The starting design is a 92-residue helical minibinder set against a bacterial uracil phosphoribosyltransferase. Its second helix supplies most of the interface, with help from the first helix and the loop between them.

Target sequence: MKVHYIGENNSVLNSFIAEIRDKNIQKDSLRFRRNIERIGEILSYELSKELSYSSVYVETPLGKKKMQLSYNDLVLCSILRAGLPLHQGLLNYFDKAENAFISAYRSHTKNKEKFDIVVEYFASPEIENKTLLLADPMLATGKSLVAVYEAIKKKSTPKEIHIIAVIGSKEGVDFIAGNFPENTHLWIAAIDSELNNKGYIIPGLGDAGDLAFGNKL

Starting binder sequence: GGEDFRKLLRSFVAQEPMKQAMQILLQLLRAVFQNAQHDGKLAYLEMAEAAVEVFEEVQEKFPDEKDTPDYKANEGEFLALKRQVEEYKAAQ

Predicted structure:
Amino acid sequence: MKVHYIGENNSVLNSFIAEIRDKNIQKDSLRFRRNIERIGEILSYELSKELSYSSVYVETPLGKKKMQLSYNDLVLCSILRAGLPLHQGLLNYFDKAENAFISAYRSHTKNKEKFDIVVEYFASPEIENKTLLLADPMLATGKSLVAVYEAIKKKSTPKEIHIIAVIGSKEGVDFIAGNFPENTHLWIAAIDSELNNKGYIIPGLGDAGDLAFGNKL
Amino acid sequence: GGEDFRKLLRSFVAQEPMKQAMQILLQLLRAVFQNAQHDGKLAYLEMAEAAVEVFEEVQEKFPDEKDTPDYKANEGEFLALKRQVEEYKAAQ
């Protein structure tokens, strides 16, 4: 797996990451969703550099220009609900991508410090031999991403896999590296060093779904 | 298809307050309608129609919130998207 740590170098991305982390600024859920969307747009731009391109002629009112354009068949797959603002950021740039949505949740074992991931619903176009963009804003343990990939793998073999995350843990990054094909790409804005015993990224930002959309009933 | 997507969306509205349910449904509606517009597959139009229907079910579930600013804002965006879906369908 190739890890593209986009936040490693200083840029305006730092400001968006800081705002989603800040305990006071993050309370504005509209701004939180907009910041995640902006991060998705930045990650999309960087990811686009690894896509396949071919030559076409573009006709302007004044002449023709030979240009390199991407014609990858993209399927943008997001885990509901936390993945939706990131999904929008990716879709803003990959505006011809097909969309897939997965409902998955944590199911705790008898030991409340451990959990399994249950894939409840999966609504997807055909993924076979297409480029899969798998988006999850929080790469904590990596279990959600692997469970989603295992569910996809039962029906389809994607040609290429790109994983897109906002904040991850070192442990989560290592976990998905061991459970995805070798040629997989990870695009990530920030990597934190720790998980707590409940599987939360430390210092992280809290719960991305709750910050974006509020608490569930 | 559309039926599976409808079941997914109904599952979500059972767990969300009005504002969040509407925002999630609008985002999903936009995404699947964009797919319908770009690739022309009937399945995506059916998913967009399912999202329209479930949004209207949420409106019926929360009648006491109709005058709130959040309800009005989400309803305004919804009606614009619903019109676009109807116009797209009529043009097919």

At the center, the binder's Ile24, Leu28 and Val32 meet a hydrophobic patch formed by the target's Leu80, Leu84, Phe101 and Phe213. To one side, binder Glu16 makes a salt bridge with target Arg81; to the other, the end of the second helix lies along target Asp95 through Asn99. The structures and binding outcomes here are all computed predictions, with no measurements behind them. Each trial mutates the template, meaning the best design so far, and is compared with it.

Should we worry about changing glutamine 20 to asparagine and asparagine 35 to alanine? Both sit in the second helix, where Gln20 hydrogen-bonds to the backbone of target Phe213, and Asn35 touches target Glu98 and hydrogen-bonds to Asn99. No, the pair is predicted to enhance binding, and it becomes the template. Asn20 now bonds to the backbone of target Asn215, while Ala35 rests against target Asn99 and Phe101. Shorter side chains may fit these spots better, though neither mutation can be credited alone.

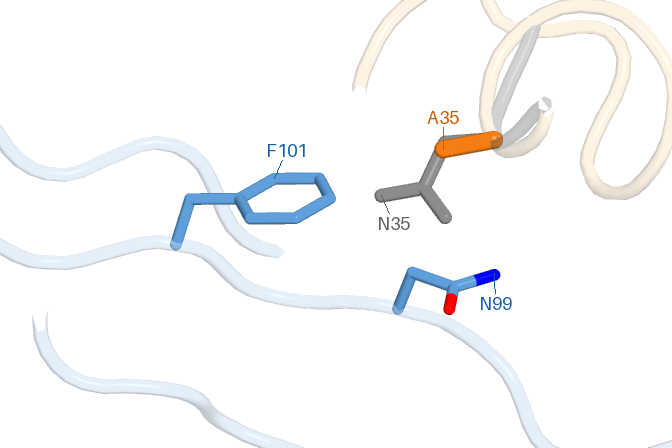
Asparagine 35 to alanine beside target Asn99 and Phe101, with the old binder laid onto the new pose, the old side chain gray, the new one orange and target residues blue. In every panel, a dashed line is a polar contact in that particular model; the text follows the consensus of the predictions, so the two can differ.

Does aspartate 39 to phenylalanine make the binder stick better? Late in the second helix, Asp39 touches target Glu98 and hydrogen-bonds to the backbone of Asn99. No, it makes predicted binding worse, and the template stays. Phe39 lies against target Lys96, Ala97 and Glu98, and the binder shifts its position. A ring on this largely polar stretch is probably a poor exchange for a hydrogen bond.

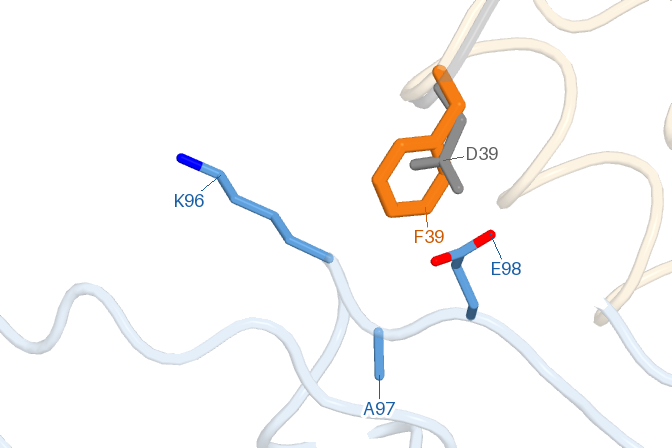
Aspartate 39 to phenylalanine near target Lys96, Ala97 and Glu98, with the old binder overlaid on the new pose.

Do leucine 28 to tyrosine and histidine 38 to glutamine improve or spoil binding? In the second helix, Leu28 contacts target Leu84, and His38 hydrogen-bonds to the backbone of target Asp95. Together they are predicted to spoil it badly, and both are dropped. The binder can no longer be placed reliably, so there are no new contacts to read. Tyrosine might crowd the hydrophobic patch, but the two effects cannot be separated.

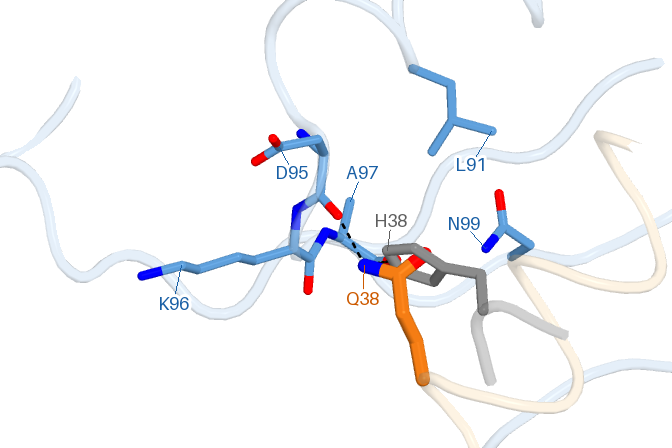
Histidine 38 to glutamine, with target Leu91, Asp95, Lys96 and Asn99.

Does the binder hold on more tightly with aspartate 4 to lysine? Asp4, early in the first helix, leans on target Tyr121. Seemingly not; its modelled grip stays similar, and the template is unchanged. Lys4 touches the same tyrosine, which suggests that charge matters little at this position.

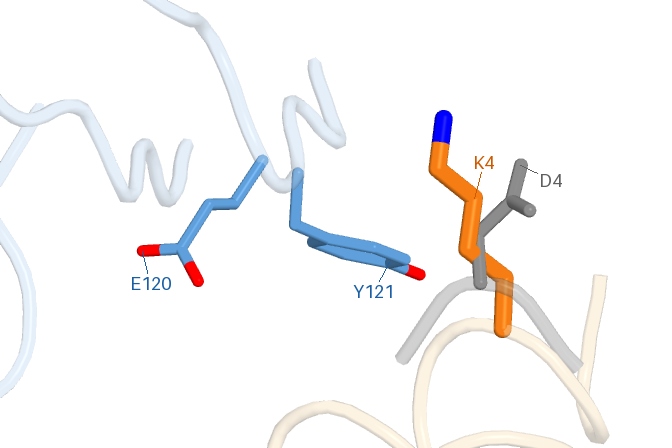
Aspartate 4 to lysine, with target Glu120 and Tyr121.

Should we expect lysine 41 to glutamate to boost binding? Lys41 sits in the loop after the second helix and touches target Pro125. No, expect a steep decline, so the lysine stays. The prediction finds no dependable placement for this variant. One plausible cause is repulsion between the new carboxylate and the target's nearby Glu98.

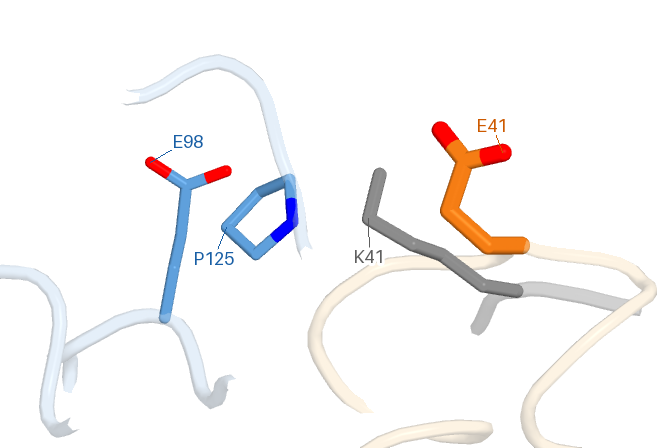
Lysine 41 to glutamate, with target Glu98 and Pro125.

Is glutamine 23 to valine a cause for concern? In the template, this second-helix glutamine only grazes target Arg33 and Phe213. No, binding is predicted to improve, and Val23 is carried forward. The valine touches those residues just as lightly, while binder Pro17 gains contact with target Lys216. The contacts at position 23 do not explain the gain.

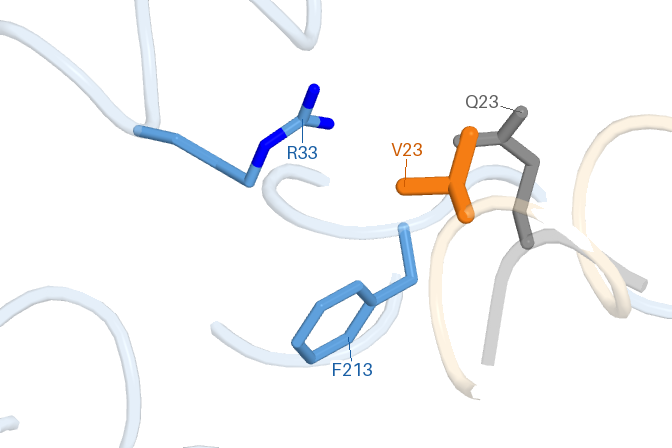
Glutamine 23 to valine, with target Arg33 and Phe213.

Would alanine 35 to lysine, with methionine 47 to leucine, help the binder stick? Ala35 rests on target Asn99 and Phe101, and Met47, in the third helix, on target Tyr121 and Ala123. No, computed binding is far worse, and neither is kept. Lys35 reaches instead to the backbone of target Lys96 and Ala97, while Leu47 retains only a faint touch on Ala123. Both positions give up an aromatic partner, and either loss could contribute.

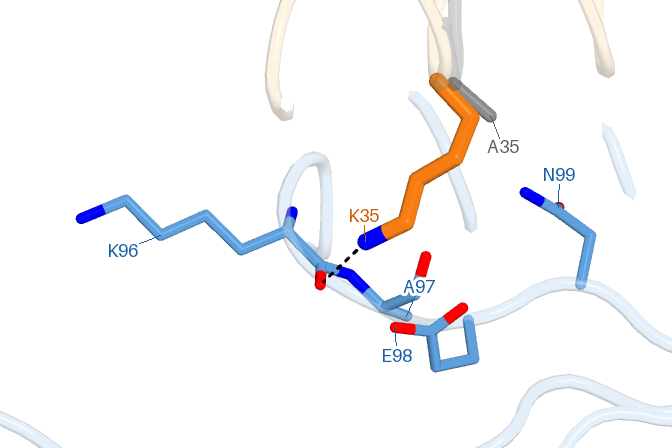
Alanine 35 to lysine beside target Lys96 through Asn99, with the old binder overlaid on the new pose.

Are histidine 38 to methionine and lysine 41 to glutamine likely to help or harm? His38 now only brushes target Asp95 and Asn99, and Lys41 contacts target Pro125. They are predicted to do neither, so the template stands. Met38 settles against target Leu91, Asp95 and Lys96, and Gln41 keeps the proline contact, but binder Asp39 loses its hydrogen bond to target Asn99. Unless the mutations offset each other, position 41 seems to accept a neutral side chain much more readily than an acidic one.

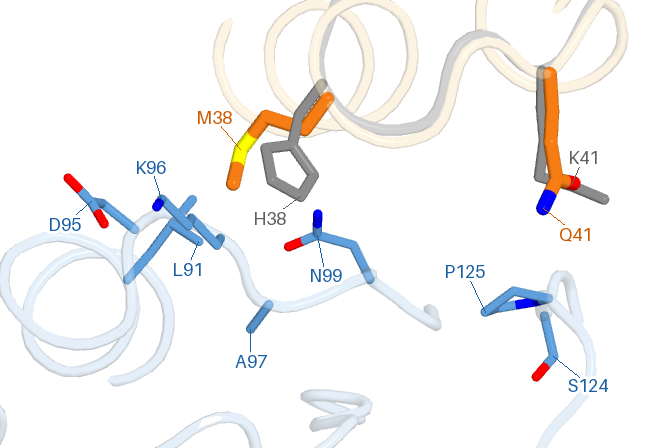
Histidine 38 to methionine and lysine 41 to glutamine, with target Leu91, Asp95, Lys96 and Pro125.

Does asparagine 20 to glutamate tighten the hold? Asn20 lies against target Gly214 and hydrogen-bonds to the backbone of Asn215. Seemingly not; the predicted grip loosens, and asparagine remains. Glu20 touches target Phe213 and Gly214 but lacks the hydrogen bond. An amide can donate a hydrogen bond where a carboxylate cannot, which may account for the difference.

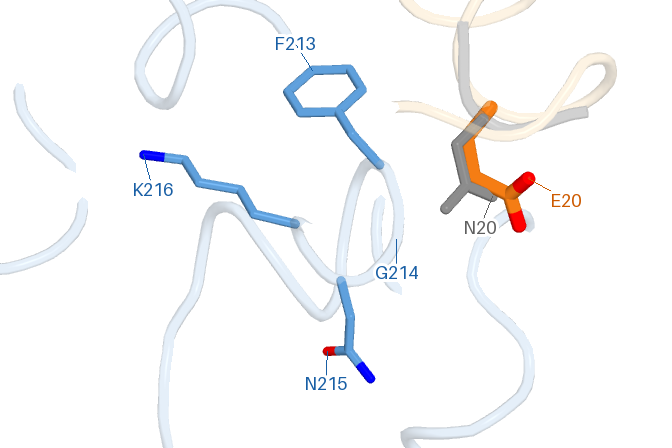
Asparagine 20 to glutamate, with target Phe213 through Lys216.

Can we expect a boost from valine 32 to leucine? Val32 points from the second helix onto target Phe101. No, a decline is expected, and the template keeps valine. Leu32 meets the same ring, while binder Asp4 and Pro17 lose their respective contacts with target Tyr121 and Lys216. Perhaps the larger side chain nudges a helix that already fits closely.

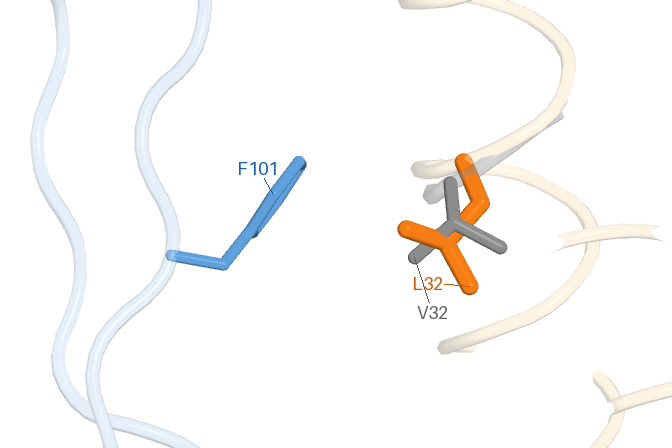
Valine 32 to leucine, with target Phe101.

Should we worry about glutamate 16 to methionine? From the binder's first loop, Glu16 forms salt bridges with target Arg81 and Lys216. Yes, binding is predicted to worsen sharply, and the mutation is set aside. Met16 only skims target Leu217, and the first helix trades contacts with target Tyr121 and Ser103 for Phe122. The likely cost is leaving the two positive side chains without this negative partner.

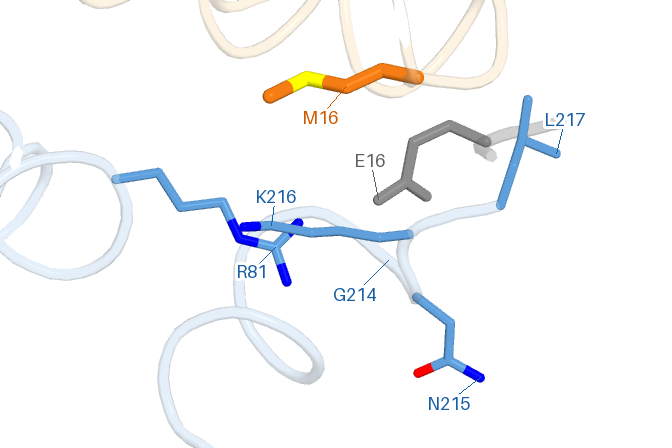
Glutamate 16 to methionine, with target Arg81, Lys216 and Leu217.

Does histidine 38 to glycine make the binder stick better? His38, near the end of the second helix, has only glancing contact with target Asp95 and Asn99. Yes, it improves predicted binding, and Gly38 joins the template. The glycine hardly reaches target Asp95 and Lys96, but the distant binder residues Phe5, Leu8 and Leu9 gain contact with target Phe122 as some Tyr121 and Ser103 contacts go. Removing the side chain may let the binder settle differently, so any benefit is probably indirect.

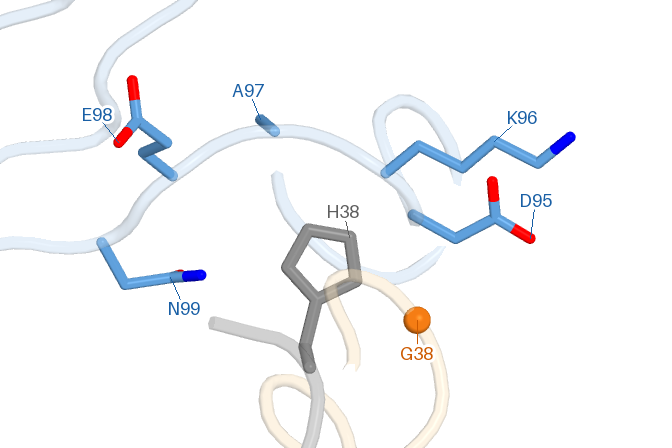
Histidine 38 to glycine, with target Asp95 through Asn99.

Do phenylalanine 12 to valine and leucine 28 to alanine improve or spoil binding? Phe12, in the first helix, contacts target Leu80, Arg81, Ser103 and Phe122, while Leu28 now touches target Phe101. They are predicted to improve it, and both enter the template. Val12 keeps Leu80 and Arg81, and Ala28 meets target Leu84. The first helix gives up contacts with Phe122, and its Phe5 finds target Phe101 and Ala123. Less bulk may let the two helices seat better, though the gain belongs to the pair.

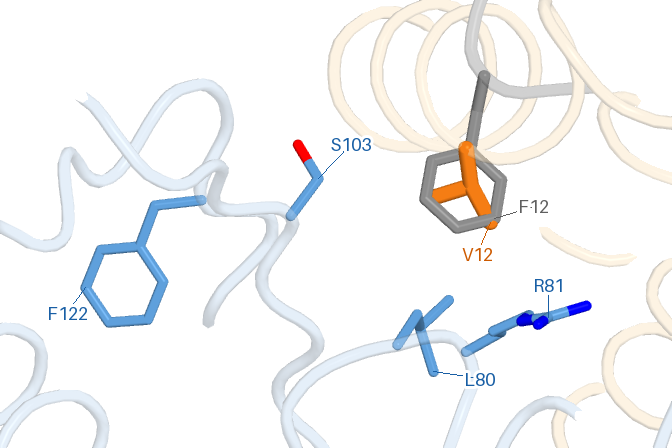
Phenylalanine 12 to valine, with target Leu80, Arg81, Ser103 and Phe122.

Does the serine 11 to histidine variant hold on more tightly? Ser11, in the first helix, hydrogen-bonds to target Glu120 and touches Tyr121. Seemingly not; its computed grip is about the same, and serine stays. His11 keeps the tyrosine contact without the hydrogen bond, so that bond appears dispensable, or the ring makes up for it.

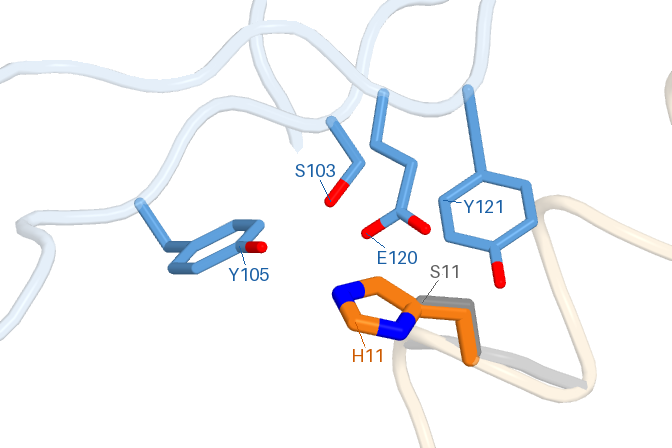
Serine 11 to histidine, with target Ser103, Tyr105, Glu120 and Tyr121.

Should we expect glutamate 16 to tryptophan to boost binding? In this template, Glu16 touches target Lys216 and keeps its salt bridge with Arg81. No, expect a large decline; the glutamate is retained. Trp16 lies against target Arg33, Leu84, Pro85 and Phe213, but the salt bridge is gone, and binder Asn20 loses its hold on target Phe213 and Gly214. Taken with the methionine result, this suggests that hydrophobic surface cannot replace the charge here.

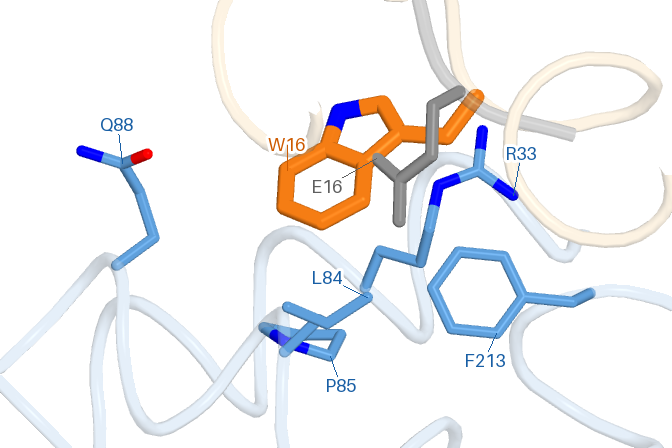
Glutamate 16 to tryptophan near target Arg33, Leu84, Pro85 and Phe213, with the old binder overlaid on the new pose.

Are isoleucine 24 to tyrosine and tyrosine 44 to asparagine a cause for concern? Ile24 contacts target Arg81 and Phe213, while Tyr44, in the third helix, lies along target Glu98 and Asn99 and hydrogen-bonds to the latter's backbone. Yes, binding is predicted to be much worse, and neither is adopted. Tyr24 adds contact with target Leu84, but Asn44 scarcely reaches Asn99, and binder Val12, Glu16 and Ala28 each lose packing. Crowding at position 24, lost reach at position 44, or both could be responsible.

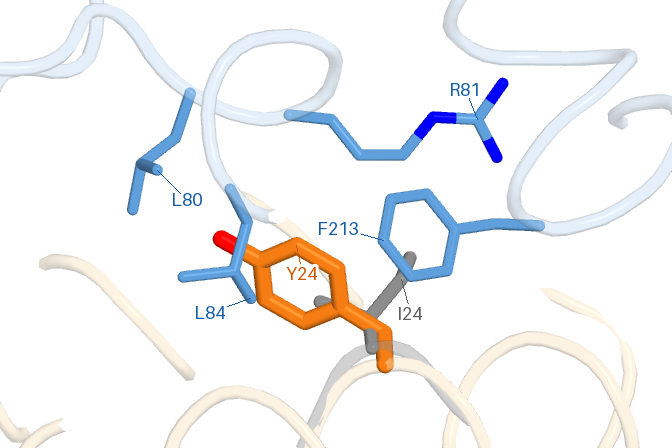
Isoleucine 24 to tyrosine, with target Leu80, Arg81, Leu84 and Phe213.

The best design overall differs from the start by Val12, Asn20, Val23, Ala28, Ala35 and Gly38. It is predicted to bind far better than the starting design, and its interface is modelled with confidence.

Final binder sequence: GGEDFRKLLRSVVAQEPMKNAMVILLQALRAVFQAAQGDGKLAYLEMAEAAVEVFEEVQEKFPDEKDTPDYKANEGEFLALKRQVEEYKAAQ

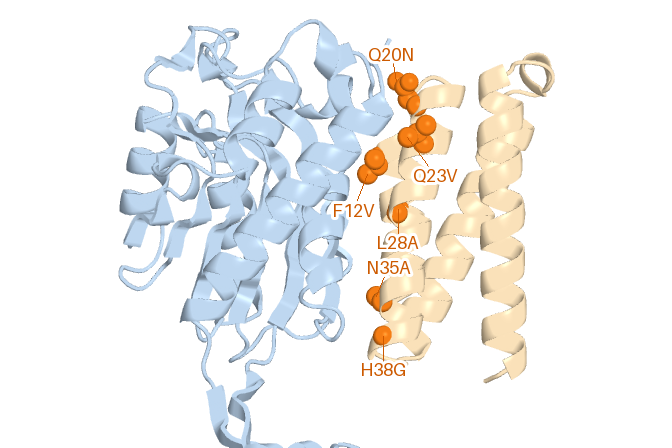
The whole final complex, with the target pale blue, the binder pale orange and the side chains that differ from the start as orange spheres.

For this target, the predictions favor a compact hydrophobic face over its Leu80, Leu84, Phe101 and Phe213. The binder supplies Phe5, Leu8 and Val12 from the first helix, and Val23, Ile24, Ala28 and Val32 from the second. Modest size tends to fare well: valine outranks leucine at 32, glycine outranks histidine at 38, and small residues at 12, 28 and 35 are favored as members of paired mutations.

Around that face, the predictions favor specific polar partners: a glutamate at binder position 16 for target Arg81, and an asparagine at 20 for the backbone of target Gly214 and Asn215. The best design also uses Gln34 to hydrogen-bond with target Gln88 and Asn92, and Lys41 and Tyr44 to cover target Glu98 and Asn99. Binder positions 4 and 11 look tolerant. The predictions argue against hydrophobic residues at 16, glutamate at 20 or 41, and phenylalanine at 39. Tyrosine at 24 or 28 and lysine at 35 also deserve caution, though each is tested only alongside another mutation.